Designing a helical minibinder for FliS

The target is FliS from Bacillaceae, a chaperone for flagellin export. Its site is a mostly helical surface where hydrophobic side chains lie between charged ones, with a loop at one edge.

Target sequence: MDYQKVKGKYEEASVVTASNNEIIILMIQKALQNLEKAKIAIQICNLPEKNRLLNQVQQIVLELMTYVNMQTEEGKRVLALYDYINRRLIEANIEKSVLKVNEVEEYFMELLAAWKDVKKQHVKLKCSKE

Starting binder, 63 residues: MVEELKEEKESGKKALSGKNPEIREKIEKEFEEIIKKAEKMSEKELAKKLFRLLIKVEILAQQ

Modelled complex:
Amino acid sequence: MDYQKVKGKYEEASVVTASNNEIIILMIQKALQNLEKAKIAIQICNLPEKNRLLNQVQQIVLELMTYVNMQTEEGKRVLALYDYINRRLIEANIEKSVLKVNEVEEYFMELLAAWKDVKKQHVKLKCSKE
Amino acid sequence: MVEELKEEKESGKKALSGKNPEIREKIEKEFEEIIKKAEKMSEKELAKKLFRLLIKVEILAQQ
């Protein structure tokens, strides 16, 4: 029996569960960084950088959508919310609008808070059971 | 507007049926606070608070 193969399988399963939450939080934080830089790029008229940063945020939204269970009503509603954010991103990019970038940033702040809130509840429940 | 929020609350309760009662109670209270304060919130502020709560429900329902 290959002990290293069995050990690796167990560790992979544990890491995937924990790292999905962490990866999603990091993706949201990256999107927030890009939104801040995009506002600066708009203000100094660096349009290629504005496009690059806002397109990266759109790609992050598309990736976040892959973590949603589309088979449920709540999942379908969350996908619609992500689609709305992408439409607002497109509008912000075309209009070169710092105001609309701010609005999207506010939604990403709420998204980050939601994932952090759930992470806290998960840790709290684990301690209670012990 | 208030009726739509109540529908979202009931949908969220259904999505979390079978989950830890403490989690379900916290989510229900969050819905109730939004409903209670809805008349005093701008449409924009209401949308953001509801967005956060709906995301939390979907995450918790998947677990």

Binder helix 3 lays Phe51, Ile55 and Ile59 across a patch that includes target Val78, Leu81, Leu111 and Trp115, while helix 1 meets target Glu74 and Arg77. Every structure and every verdict on binding here comes from prediction, not measurement. Each design carries substitutions in the binder and is compared with its parent, the best design so far.

Design 1. A47K/E58L/L60D ranks far lower than the parent. Binder Ala47 only grazes the target, but Glu58 hydrogen-bonds to the backbone of target Asn69, and Leu60 rests on target Val118. Leucine cannot make that bond, and aspartate brings charge to a nonpolar contact. Either could hurt, but the model finds no reliable placement to inspect.

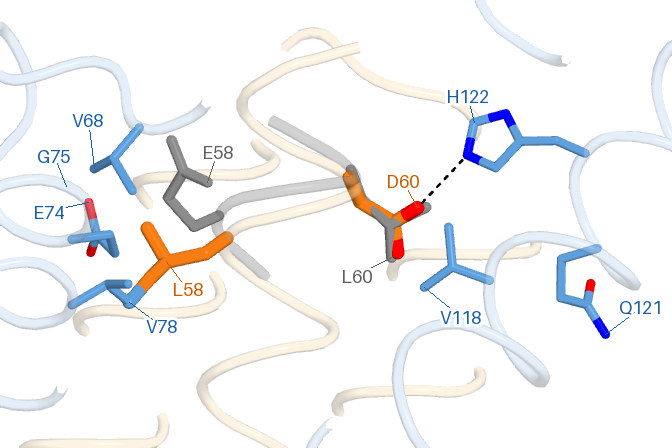
E58L and L60D near target Val68, Glu74 and Val118, with old side chains gray, new ones orange and target residues blue. Here and below, any dashes link polar atoms that lie close in one sampled model; only those that persist from model to model count as bonds in the text.

Design 2. I59V/L60N is much less likely to bind, by the model. In the parent, Ile59 covers target Trp115 and shares Val118 with binder Leu60. Shortening one side chain and making the other polar plausibly erodes this hydrophobic contact, though the new complex is too uncertain to show it.

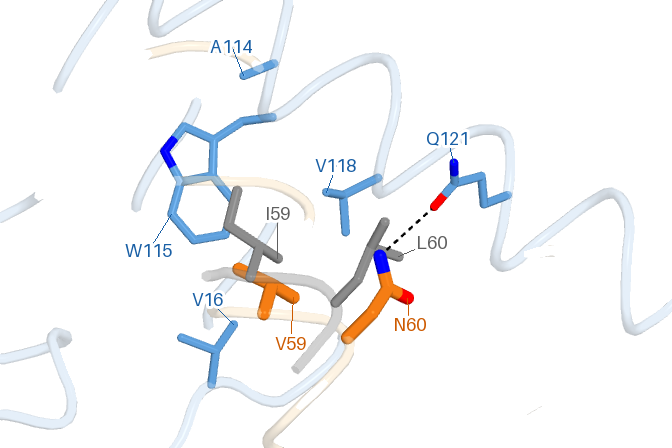
I59V and L60N beside target Trp115 and Val118.

Design 3. E4L/I55V leaves the ranking about level, so the parent stays. Binder position 4 has no lasting contact in either form. Valine at 55 touches target Val78, Leu111 and Ala114 just as isoleucine does, suggesting that a smaller branched hydrophobe suffices here.

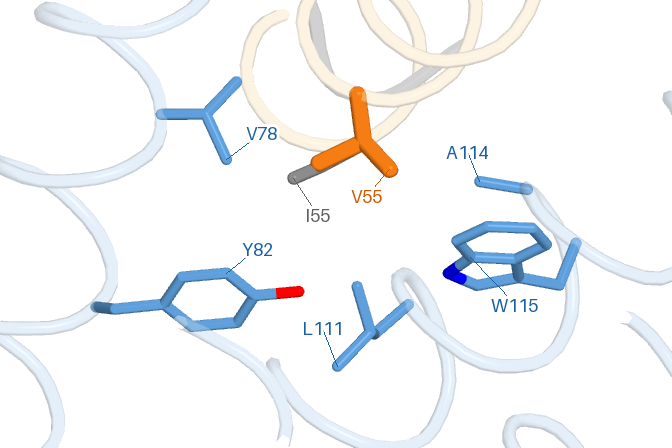
I55V among target Val78, Leu111 and Ala114.

Design 4. With E22D/A61K/Q63N, the modelled interface deteriorates sharply. Binder Glu22, on helix 2, has no steady partner, whereas Ala61 lies against target Glu74 and Gln63 hydrogen-bonds to target His122. Lysine may be too bulky despite its complementary charge, or asparagine too short. No dependable structure emerges to settle the question.

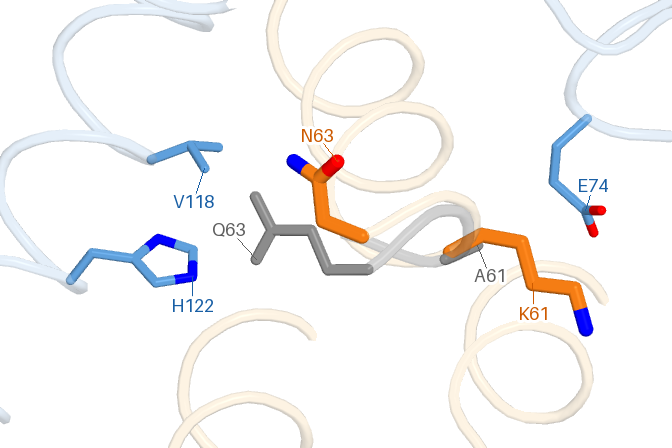
A61K and Q63N with target Glu74 and His122.

Design 5. R52Y/I55V/E58R is a far poorer predicted binder, and its position on the target is unresolved. Tyrosine cannot replace the salt bridges from binder Arg52 to target Glu110 and Asp117, while arginine at 58 reverses the charge beside the target loop. Since I55V is tolerated in design 3, these two are the likelier causes.

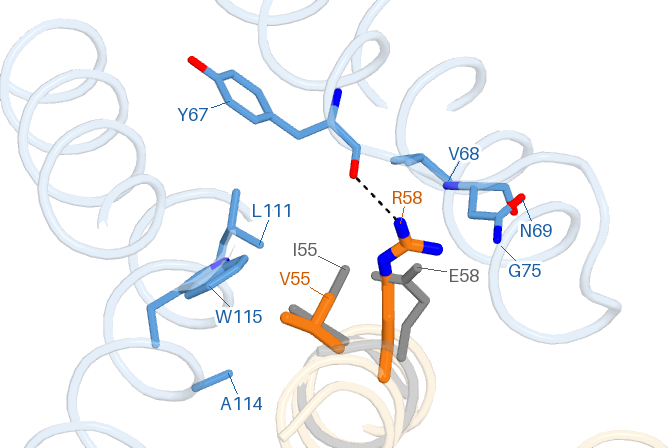
E58R and I55V with target Val68, Asn69 and Leu111.

Design 6. E22D/E58I ranks far lower. Binder position 22 stays out of contact. Isoleucine at 58 still touches target Glu74 and Val78 but gives up Val68, Gly75 and the Asn69 backbone bond. Binder Gln62 also loses its bond to target Tyr67, and binder Lys48 its bridge to target Glu106. A hydrocarbon side chain seems unable to hold the loop.

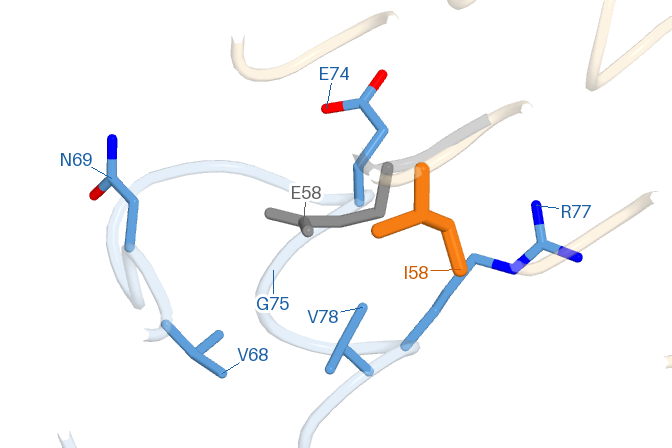
E58I near target Asn69, Glu74 and Val78.

Design 7. E22M/K26Q/K48R makes little difference to the ranking and is not kept. On helix 2, Met22 reaches target Leu125, while position 26 still only brushes target Gln121. Binder Arg48 preserves lysine's salt bridge to target Glu106, as expected for another long, positive side chain. An added contact need not improve the prediction.

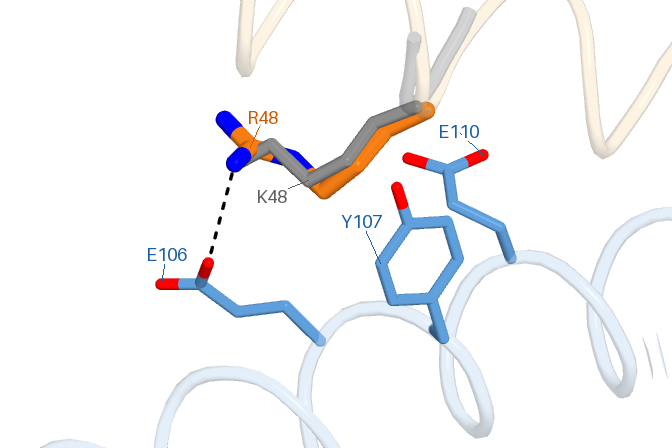
K48R facing target Glu106, Tyr107 and Glu110.

Design 8. I23V/E58D is a poorer predicted binder. Binder position 23 is marginal before and after. The shorter Asp58 keeps target Val68 and the Asn69 backbone bond but releases Glu74, Gly75 and Val78. Binder Ser11 and Gly12 gain hydrogen bonds to target Glu74, while binder Phe51 loses target Glu110 and Leu111. The lost packing may outweigh the gains.

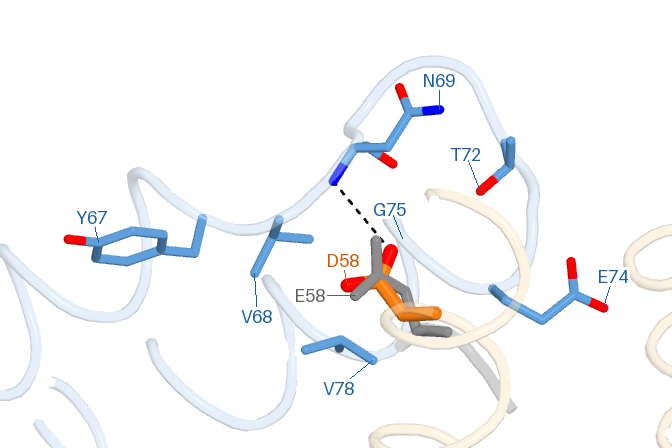
E58D beside target Val68, Asn69 and Glu74.

Design 9. E8Q/I55V/E58D ranks higher and becomes the parent. Binder Gln8 still lies against target Arg77, but the salt bridge passes to binder Glu4. Val55 retains the hydrophobic contacts, Asp58 retains the loop bond, and binder Ser11 and Gly12 again bond to target Glu74. E58D also appears in the lower-ranked design 8, so its effect may depend on its companions; no single substitution can take the credit.

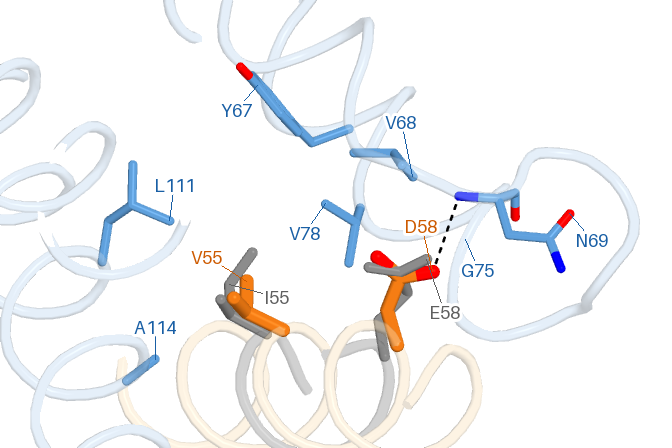
E58D and I55V with target Asn69, Val78 and Leu111.

Design 10. R52I/L54A makes the modelled interface deteriorate greatly. Binder Ile52 touches target Glu110 and Leu111 but cannot form arginine's salt bridges. Ala54 keeps leucine's neighbours, target Glu74 and Arg77, with less surface to offer. Binder Phe51 also leaves target Tyr107 and Leu111, so both lost charge pairing and shifted packing may contribute.

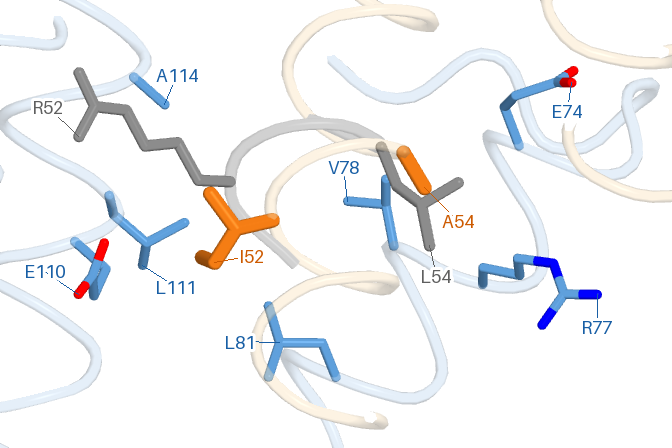
R52I and L54A near target Glu74, Arg77 and Glu110.

Design 11. E4R/K48A is about as likely to bind as the parent, by the model, and is set aside. The salt bridges from binder position 4 to target Arg77 and from 48 to target Glu106 disappear, while binder Lys49 picks up target Glu110. These outer charge pairs appear replaceable.

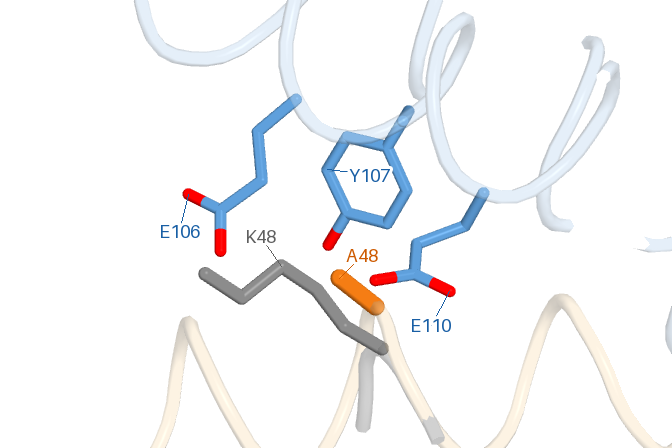
K48A beside target Glu106 and Tyr107.

Design 12. A15K/Q62N falls far lower in the ranking. Binder Ala15 hardly reaches target Glu74, whereas lysine meets target Thr72. Asparagine at 62, a methylene shorter than glutamine, trades the bond to the target's Tyr67 backbone for one to Asn69. That backbone bond may matter, although the contacts do not clearly explain so large a drop.

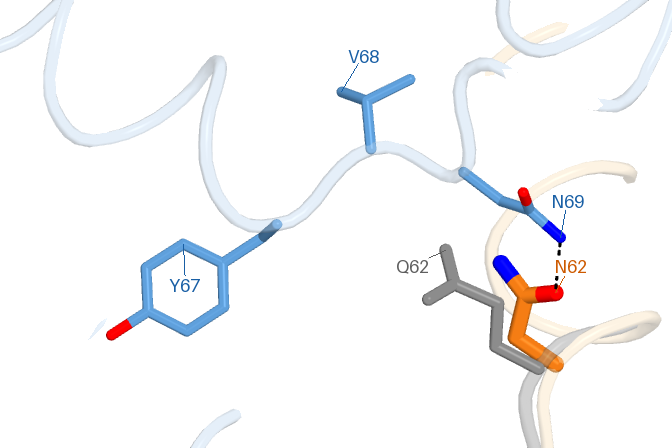
Q62N at target Tyr67, Val68 and Asn69.

Design 13. E4R/F51M/K56F gives a much poorer predicted binder. Arg4 forfeits the bridge to target Arg77. Flexible Met51 leaves target Leu111 and reaches Tyr84 and Ile85, while Phe56 sits against target Asp117 without lysine's countercharge. Binder Arg52 also loses target Glu110. Because E4R is tolerated in design 11, suspicion falls on the helix 3 substitutions.

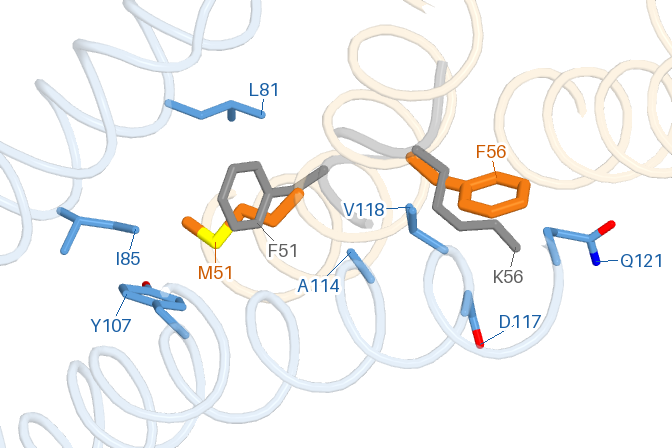
F51M and K56F with target Leu81, Ile85 and Asp117.

Design 14. F51S/Q62N is less likely to bind, by the model. Small, polar Ser51 still meets target Leu81 and Tyr107 but no longer Leu111, and Asn62 again bonds to target Asn69 in place of Tyr67. Binder Glu4 and Arg52 lose their respective bridges to target Arg77 and Glu110. Either substitution could be responsible.

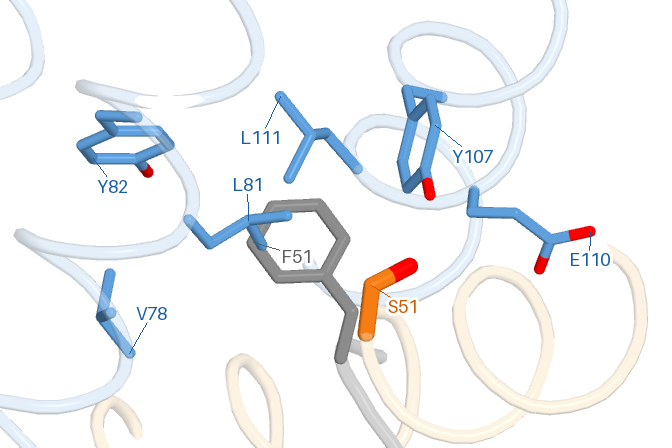
F51S among target Leu81, Tyr107 and Leu111.

Design 15. Q8N/G12A ranks roughly alongside the parent, which is retained. Asn8 adds a hydrogen bond to the existing contact with target Arg77. Binder position 12 bonds to target Glu74 through its backbone, which probably explains why alanine can stand in for glycine.

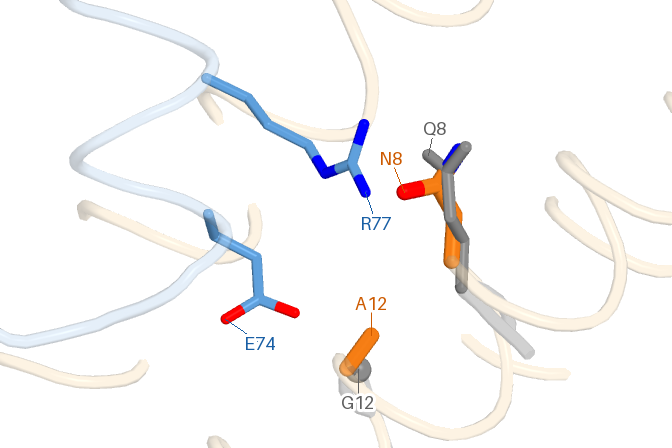
Q8N and G12A facing target Glu74 and Arg77.

Design 16. With A15T/K48R, the modelled interface improves, and both substitutions are carried forward. Where alanine only skims target Glu74, Thr15 hydrogen-bonds to it and fits against both it and target Thr72. Arg48 keeps the bridge to target Glu106 but leaves Glu110, which pairs with binder Lys49. Threonine's hydroxyl and added bulk are a plausible source of the gain, given the level result with K48R in design 7, but neither substitution is tested alone.

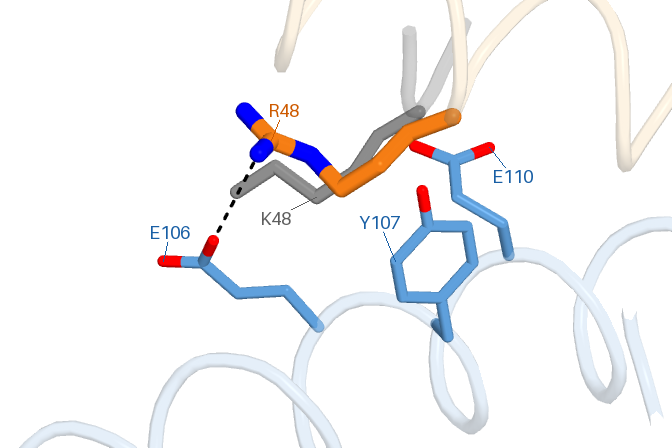
K48R with target Glu106, Tyr107 and Glu110.

Design 17. D58Q/I59S/A61K ranks far lower than the new parent and cannot be placed with confidence. Glutamine lengthens and neutralizes the binder residue that holds target Asn69, and serine removes the hydrocarbon covering target Trp115 and Val118. Lysine replaces an alanine that now has no steady contact. Their effects cannot be separated.

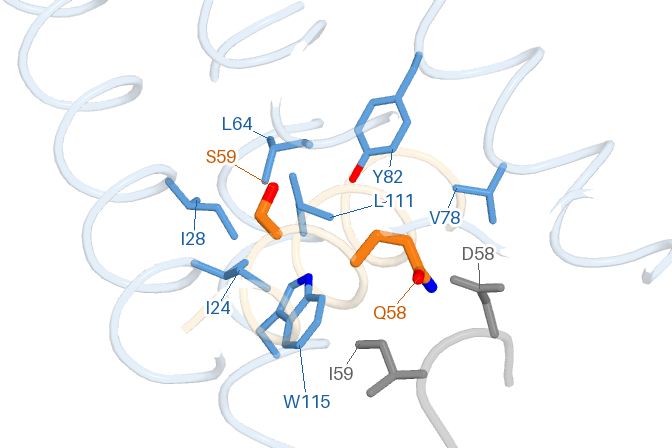
D58Q and I59S laid onto the parent's pose, with target Val78, Leu111 and Trp115.

Design 18. F51H/K56I/V57A is far less likely to bind, by the model. Histidine is more polar than the ring that covers target Leu81, Tyr107 and Leu111. Isoleucine cannot pair with target Asp117 as lysine does, and alanine offers target Glu74 less surface than valine. With no trustworthy complex, these remain possible reasons only.

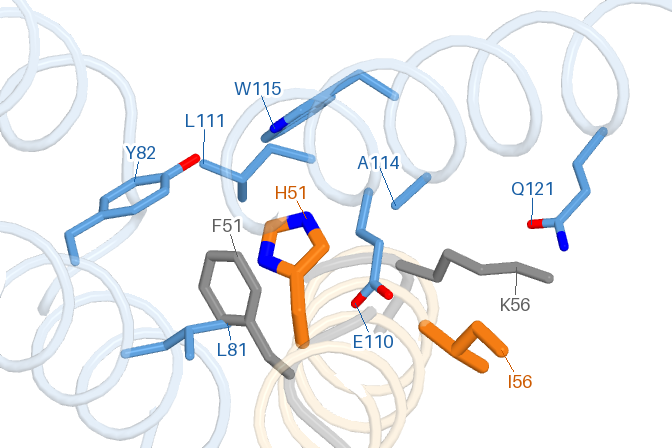
F51H and K56I near target Leu81, Leu111 and Ala114.

Design 19. D58I/L60M is a far poorer predicted binder. Met60 preserves leucine's contact with target Val118, but Ile58 abandons target Val68 and the Asn69 backbone for Glu74, Gly75 and Val78. As in design 6, nonpolar packing seems no replacement for the hydrogen bond to the loop.

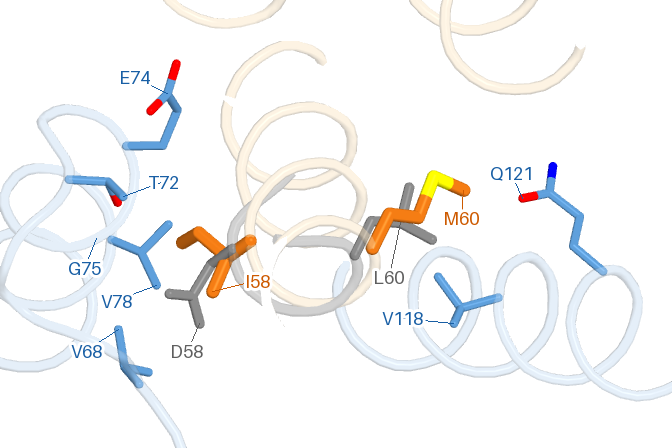
D58I and L60M with target Val68, Val78 and Val118.

The best overall is design 16, which differs from the start by E8Q/A15T/K48R/I55V/E58D, ranks higher than it, and has a confidently predicted interface.

Final sequence: MVEELKEQKESGKKTLSGKNPEIREKIEKEFEEIIKKAEKMSEKELARKLFRLLVKVDILAQQ

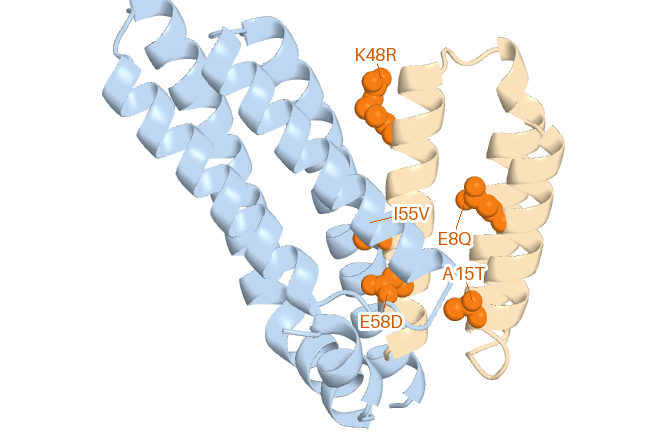
The final complex, with the target pale blue, the binder pale orange and side chains that differ from the start as orange spheres.

The predictions favor a hydrophobic face on binder helix 3: Phe51 against target Leu81, Tyr107 and Leu111, valine or isoleucine at 55 against target Val78, Leu111 and Ala114, and Ile59 and Leu60 over the target's Trp115 and Val118 patch. Beside this face, they favor positive side chains at binder 52 and 56 to meet the target's acidic Glu110 and Asp117.

At the target loop, the preferred designs have an acid at binder 58, aspartate in the best, bonding to the Asn69 backbone, and glutamine at binder 62 reaching the Tyr67 backbone. On helix 1, they place small polar residues, Ser11 and Thr15, by target Glu74. Binder positions 4, 8 and 48 appear more forgiving.

Since substitutions always come in groups, the cautions are inferences too. The predictions disfavor designs that make the hydrophobic face polar, remove the positive charge at binder 52 or 56, put a hydrophobic or positive residue at 58, place lysine at 61, or shorten Gln62.